# Contacts between a minibinder and a YdhG-like protein

The target is a YdhG-like domain-containing protein from Microbacteriaceae.

Target sequence: MAHEVSDYLETLTEPTRGRIAALYDEVRRLAPEATEGVSYGMPSLLYRGKGLFSVMSTKKHIGVYPHGNLGELATDVTEAGLGSTTGAIHLREGDMLPPELLARFVERRIAQIDEAR

Starting minibinder sequence: SSSYFDEEEYRDVIMDLGDAGDEDFYESLKKEGKASGITKEQLKLVSKISDAEKKEIRKKSKSNEEFFAALKERLEAIAAQ

Computed backbone of the complex, before any changes:
């Protein structure tokens, strides 16, 4: 059984480990068929072999990578007070990704993967 | 030696280029991006290239080398605005 996300979490210290673990736990609830693996060199949850969700700590923030670019949800990320790029959400100290918005990203990415079949 | 660019900018650029590239693109960026001459300042402008244009550049490119050259030209044009 693949352990890439679990292994990555073991390398982290608190509070970063707990923040990242909570994000992965929520995505597992939303997409129980997702498996641990690697996508774009990152520990990731995969859906049907494609990158579904990746989160890593960086020097300045936690980088959240929902894959498939933020698209129309980028406005919602900005309205939540979060930094972002075309393909990444930035969580600094004290930032939280609203659970409803996370669910929308996960659902959007699953639909993208299923439609590309 | 150190990575081509710092981890934060590296991850963001990869994900901004997402659907235009693939897993092999990620490894090629690590190896060949240095040779392309794209600077860290230029990489910060990748988010200003539309997804449609990124895909068009990828489609027209016959190799990662051609892709990086075309990407660099576009980034230089944006920086000159």
């Amino acid at each position: 059984m693949a352990h890439e996300v679990s292994d990555y979490l073991e390398t982290l210290t608190e509070p970063t480990r707990g923040r990242i673990a909570a994000l992965y736990d929520e995505v597992r609830r939303l997409a129980p068929e997702a498996t641990e693996g690697v996508s774009y060199g990152m520990p990731s949850l995969l859906y049907r072999g494609k990158g579904l969700f990746s989160v890593m700590s960086t020097k300045k923030h936690i980088g959240v990578y929902p894959h498939g670019n933020l698209g129309e949800l980028a406005t919602d990320v900005t309205e939540a007070g979060l930094g972002s790029t075309t393909g990444a959400i930035h969580l600094r100290e004290g930032d939280m990704l609203p659970p409803e918005l996370l669910a929308r990203f996960v659902e959007r990415r699953i639909a993208q993967i299923d439609e590309a079949r | 030696s150190s990575s081509y660019f710092d981890e934060e900018e590296y991850r963001d650029v990869i994900m901004d280029l997402g659907d235009a590239g693939d897993e092999d693109f990620y490894e090629s960026l690590k190896k060949e991006g240095k040779a392309s001459g794209i600077t860290k300042e230029q990489l910060k402008l990748v988010s200003k290239i539309s997804d449609a244009e990124k895909k068009e550049i990828r489609k027209k490119s016959k190799s990662n080398e051609e892709f990086f050259a075309a990407l660099k030209e576009r980034l230089e044009a944006i920086a000159a605005q």

All structures here are predicted, and every binding outcome is inferred from them rather than measured.

## The first helix and the target's strands

Step 1 makes the replacements I14->L, M15->S and A16 in place of aspartate (D16->A) in the binder's first helix, and predicted binding improves. L14 keeps the contact with target Y40. M15 lay across target Y40, M42, Y65, H67 and G87, whereas the small serine hydrogen-bonds to the target backbone at H67 and G87, and its own backbone bonds to target G68. A16 gives up the aspartate's hydrogen bonds to target T85, T86 and G87 but still touches T86. Smaller side chains may let the helix settle closer, though no single replacement can be credited. All three enter the baseline, the best design so far.

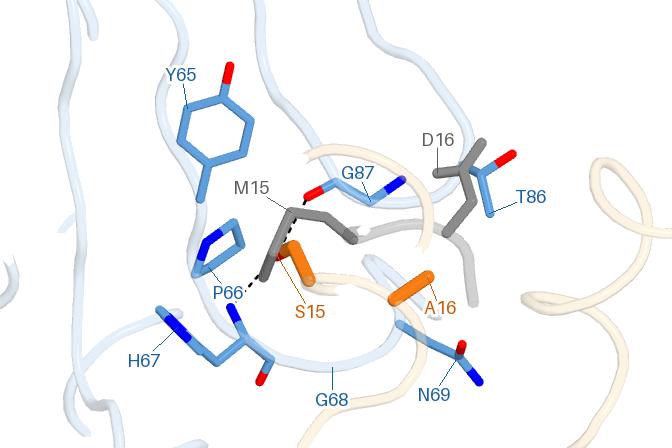
M15->S and D16->A, with old side chains gray, new ones orange and target residues, including Y65, H67, G68 and T86, blue. These views use one predicted model apiece and draw its polar contacts as dashes; the text follows the consensus of the predictions, so the two can differ.

Step 2 tries S3->N, D6->S and D12->E, which rank below the baseline for predicted binding. Binder positions 3 and 6 have no lasting contact to lose, while D12 hydrogen-bonds to target T85. The variant cannot be placed reliably on the target, so the cause stays open.

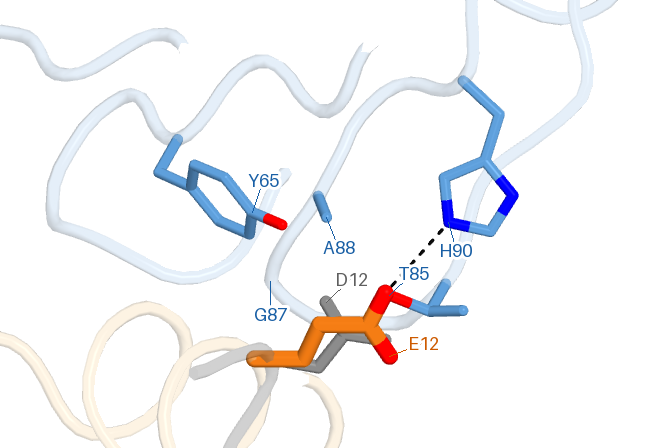
D12->E beside target Y65, T85, A88 and H90.

Step 3 weighs E8->T against the baseline, and its modelled binding is judged better. The glutamate touched target T58 and hydrogen-bonded to target H61 and H90; threonine only grazes T58 and H61. Meanwhile binder D12 gains target A88 and a hydrogen bond to H90, and the backbone of binder K44 bonds to target T86. The benefit may therefore be indirect. T8 is carried forward.

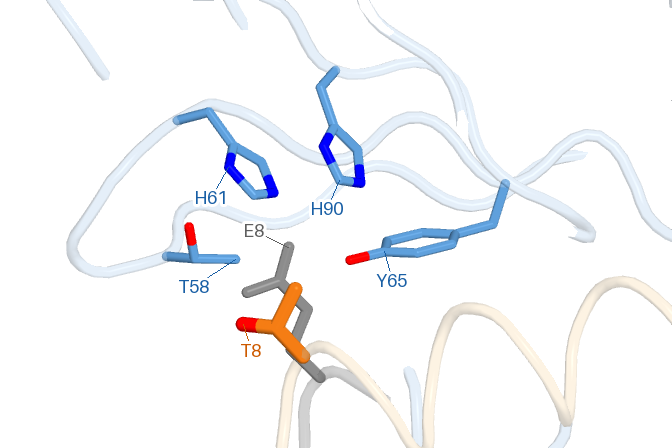
E8->T beside target T58, H61, Y65 and H90.

Step 4 combines S2->E, T8->E and D12->E, with a strongly detrimental expected effect on affinity. In the baseline, binder S2 makes no stable contact, T8 very little, and D12 bonds to target T85 and H90. No dependable complex emerges to show what the glutamates do, and they are dropped.

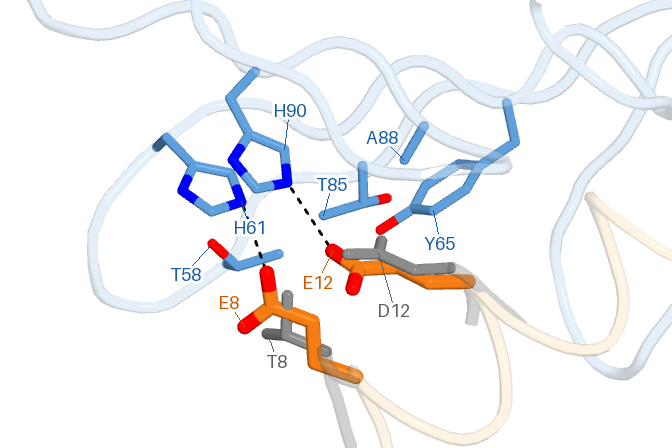
D12->E and T8->E with target T58, H61, T85 and H90.

## Around target Y40 and along the helix

Step 5 introduces R11->Y, L14->W and E23->F, and the binder is predicted to bind far worse. Binder R11 lay against target M42, M56 and Y65, L14 against target Y40, and E23 at the fringe of target S39 to G41. Three aromatic rings may crowd this region, but their placement is uncertain.

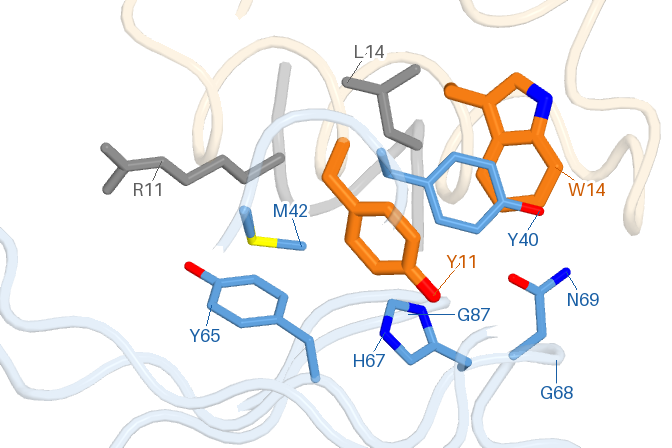
R11->Y and L14->W with target Y40, M42 and Y65.

Step 6 tests L14->I, S15->M and F25->K, which rank far below the baseline in computed binding, with no settled arrangement on the target. Methionine lacks the hydroxyl that binder S15 offers to the target backbone, and lysine puts a charge where binder F25 met target Y40. Either could contribute.

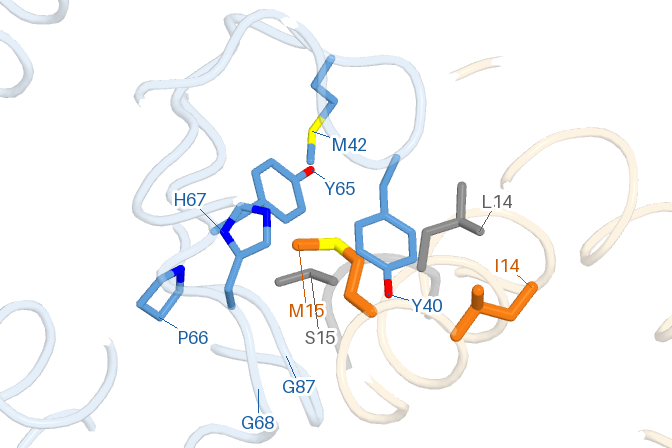
S15->M and L14->I with target Y40, Y65, H67 and G87.

Step 7 sets T8->E, D12->E and F25->N against the baseline, and predicted binding is judged far better. Binder E8 now hydrogen-bonds to target T58. E12 keeps the aspartate's bonds to target T85 and H90, and its longer chain lies against target Y65, A88 and H90. N25 leaves target Y40, while binder R11 bonds to that tyrosine's backbone, S15 touches it, and E23 bonds to target S39. Binder R11 and S15 both lose target Y65. The same two glutamates fared badly in step 4, so their value appears to depend on the accompanying replacements. All three join the baseline.

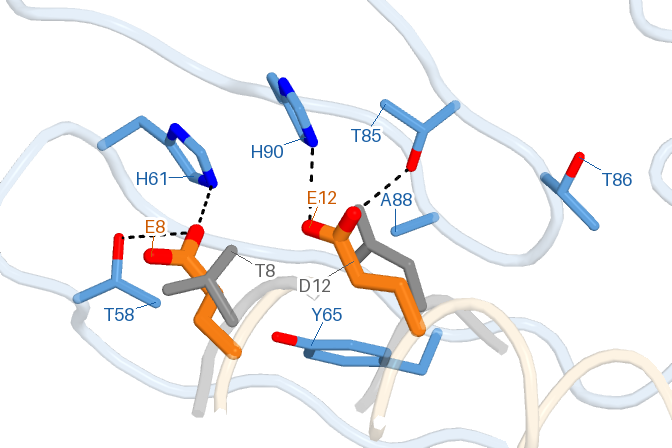
D12->E and T8->E with target T58, Y65, T85, A88 and H90.

Step 8 is L29->D, and its expected effect on affinity is severely detrimental. The leucine, in the binder's second helix, rests on target Y40. Aspartate is shorter and costly to remove from water, which may explain why no convincing complex forms.

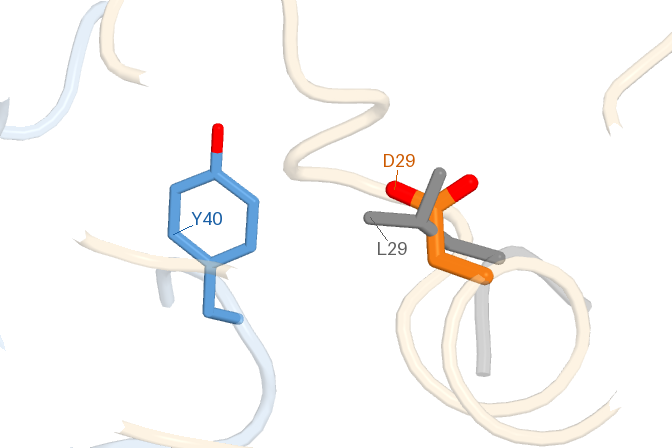
L29->D beside target Y40.

Step 9 puts S2->E in place, and the binder is predicted to bind about the same. Neither residue holds a target contact, although binder E8 gains a hydrogen bond to target Y65. The baseline keeps S2. This variant differs from that of step 4 only by F25->N, which points to position 25 as decisive in this background. Perhaps removing the ring lets other binder residues settle around target Y40.

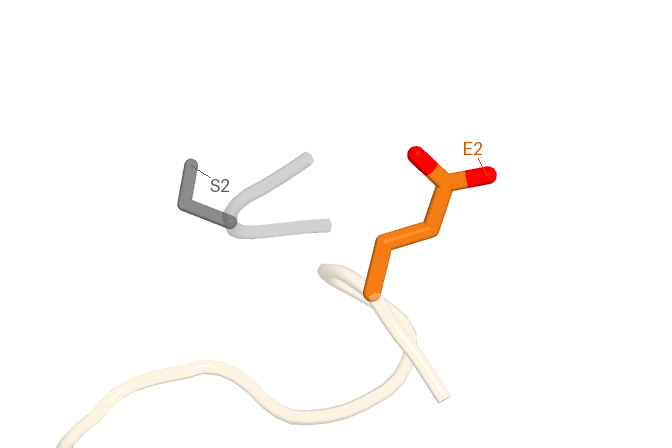
S2->E, with the old binder laid onto the new pose and no target residue near enough to draw.

Step 10 tries Y26->S, which ranks far lower than the baseline for modelled binding. The binder's tyrosine, also in the second helix, covers target Y40 and G41. A glycine leaves backbone exposed for a flat ring to lie on, and serine is probably too small to substitute. The variant finds no reliable position.

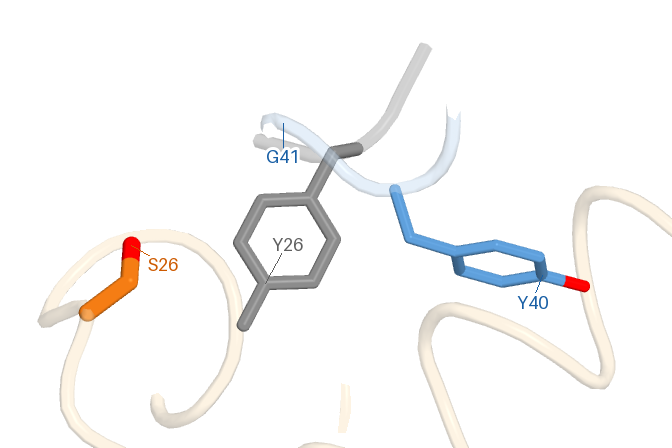
Y26->S with target Y40 and G41, the variant laid onto the earlier design's pose.

## Polar contacts of the helices and loop

Step 11 compares E12->D, A16->D and E23->D with the baseline, and computed binding is judged far worse. The replacements shorten the binder's reach toward target T85 and H90 from position 12 and toward target S39 from position 23, and add a charge beside target T86. Without a trustworthy complex, these effects cannot be separated.

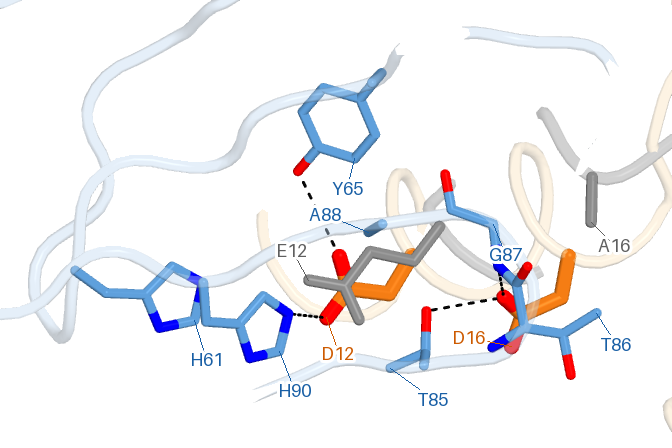
E12->D and A16->D with target Y65, T85, T86 and H90.

Step 12 makes E8->L, D19->P and E23->K, at a large expected cost in affinity. Three binder carboxylates disappear: those bonded to target T58 and S39, and that of D19, which forms a salt bridge with target R109. Proline may also distort the binder's loop, though the resulting geometry is unresolved.

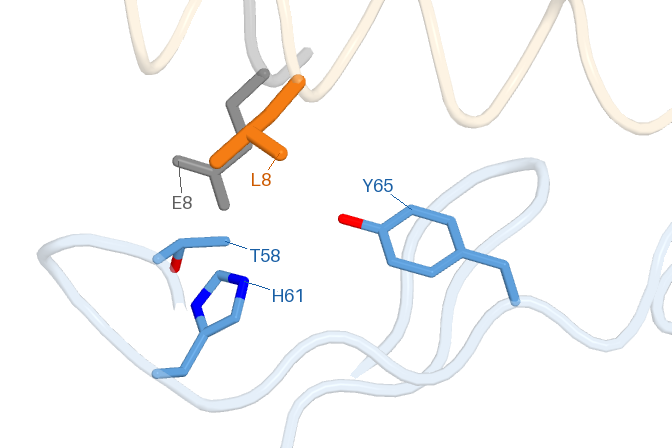
E8->L with target T58, H61 and Y65, the variant overlaid on the earlier pose.

Step 13 brings in E8->R, S15->N and A16->T, and the binder is predicted to bind much worse. The charge facing target T58 reverses, and two small binder residues grow where the helix approaches target G68 and T86. Crowding is plausible, but no firm model confirms it.

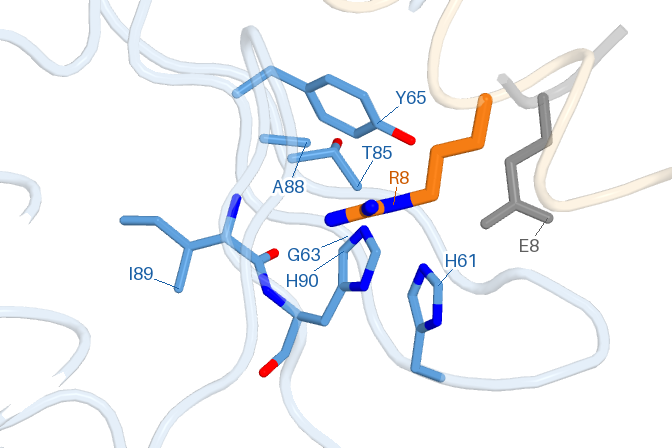
E8->R with target H61, Y65, T85 and H90, the variant overlaid on the earlier pose.

Step 14 tests E8->L, G18->S and D51->M, which rank far below the baseline for predicted binding and leave the binder's placement uncertain. Leucine cannot supply the side-chain hydrogen bond to target T58, nor methionine readily replace those to target N69 and Q112. Binder G18 bonds to target Y40 through its backbone, in a loop shape that serine might disfavor.

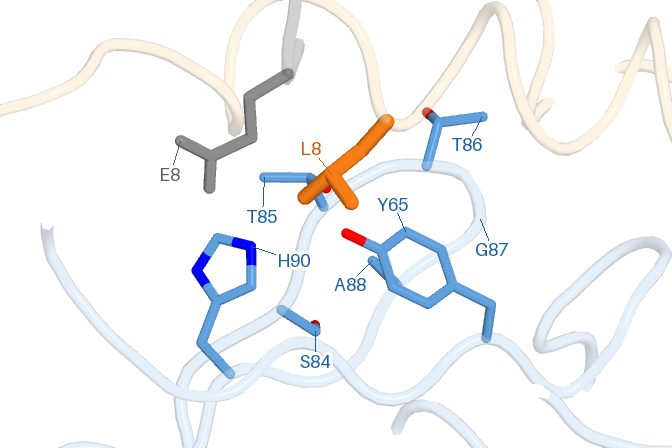
E8->L with target Y65, T85, A88 and H90, the variant overlaid on the earlier pose.

## Target Y40 to M42 and the rim near N69

Step 15 weighs Y26->I against the baseline, and modelled binding is judged far worse, with no credible complex. Isoleucine is hydrophobic but branched rather than flat. Together with the serine result, this suggests that target Y40 and G41 need a broad ring opposite them.

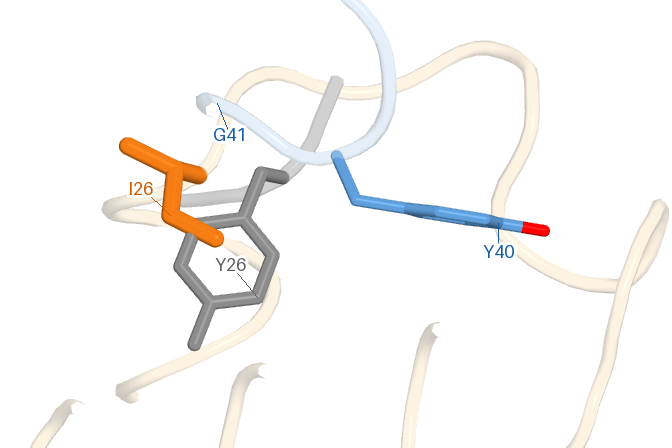
Y26->I beside target Y40 and G41.

Step 16 combines R11->Y, Y26->F and K55->R, and the expected effect on affinity is detrimental. Binder F26 still covers target Y40 and G41, consistent with a preference for a ring. Y11 touches target M42, M56 and Y65 but loses the arginine's bond to the backbone of target Y40. R55 trades contact with target A116 for a bond to the backbone of target Q112. Binder E12 also loses target Y65, and S15 shifts from target Y40 toward Y65 and H67. The wider packing at position 11 is not enough to make this set an improvement.

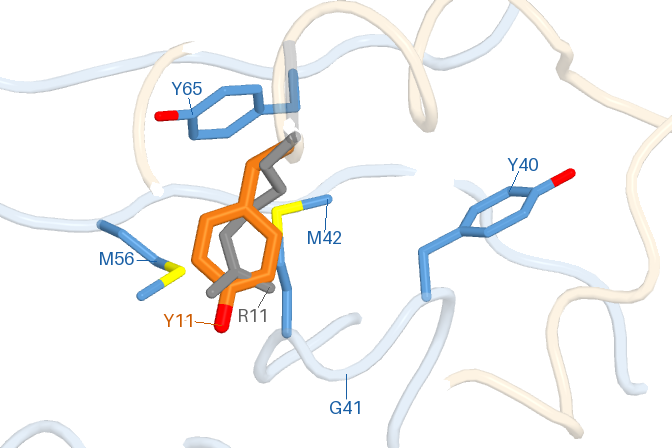
R11->Y with target Y40, M42, M56 and Y65.

Step 17 installs L14->K, D19->E and K54->R, and the binder is predicted to bind far worse. A charge replaces the leucine on target Y40, while the partners of target R109 and N69 keep their charges but lengthen. The first change is chemically the harshest, but no reliable structure singles it out.

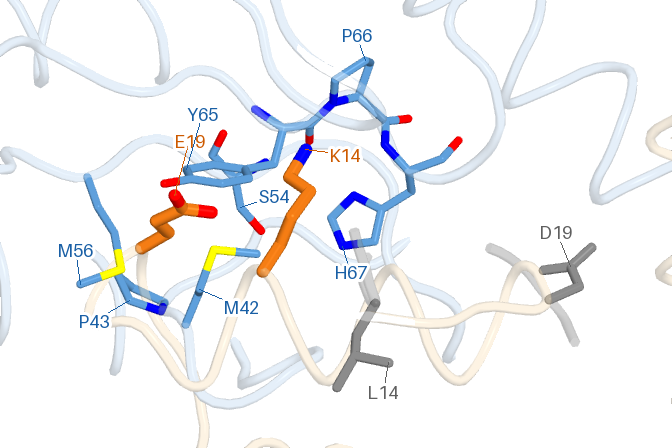
D19->E and L14->K with target M42, M56, Y65 and H67, the variant overlaid on the earlier pose.

Step 18 tries E8->S, E12->I and L29->Y, which rank far below the baseline in computed binding. Isoleucine cannot reproduce the glutamate's bonds to target T85 and H90, serine may fall short of target T58, and tyrosine may be too large beside target Y40. The complex is too uncertain to decide among these.

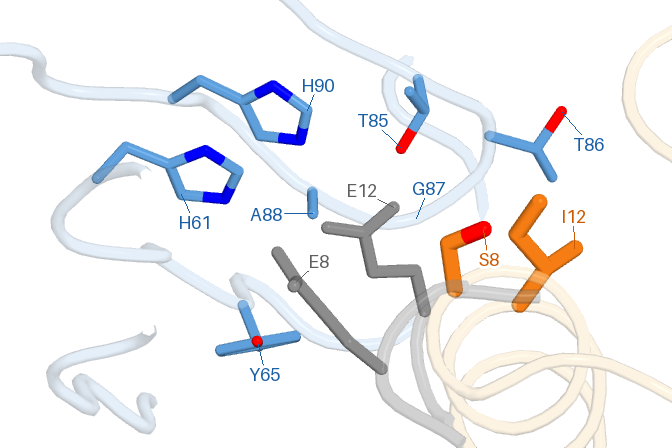
E12->I and E8->S with target H61, Y65, T85 and H90, the variant overlaid on the earlier pose.

## The whole interface

The best design is that of step 7, predicted to bind far better than the start through a confidently modelled interface. It carries D12->E, I14->L, M15->S, D16->A and F25->N, with position 8 back at glutamate.

Final sequence: SSSYFDEEEYREVLSALGDAGDEDNYESLKKEGKASGITKEQLKLVSKISDAEKKEIRKKSKSNEEFFAALKERLEAIAAQ

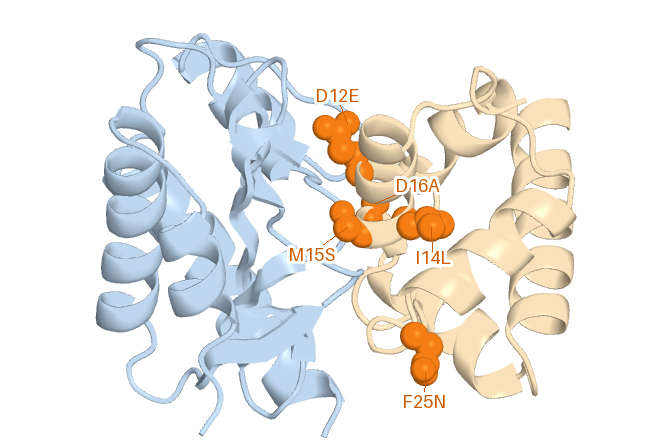
The final complex, with the target pale blue, the binder pale orange and side chains that differ from the start as orange spheres.

The predictions favor a binder that surrounds target Y40 with leucines at 14 and 29, an aromatic ring at 26, and hydrogen bonds from R11 and the loop backbone at G18, G21 and E23. Positions 26 and 29 have the clearest support, from single replacements. On the first helix, they favor small residues at 15 and 16, and glutamates at 8 and 12 to reach target T58, T85 and H90, together with asparagine rather than phenylalanine at binder position 25.

At the edges, the favored design pairs binder D19 with target R109, E23 with target S39, and D51 and K54 with target N69, although these positions change only in groups. The predictions argue against charges in place of the leucines on target Y40, loss of the ring at 26 and, less certainly, added bulk at 15 and 16 or removal of the contacting carboxylates.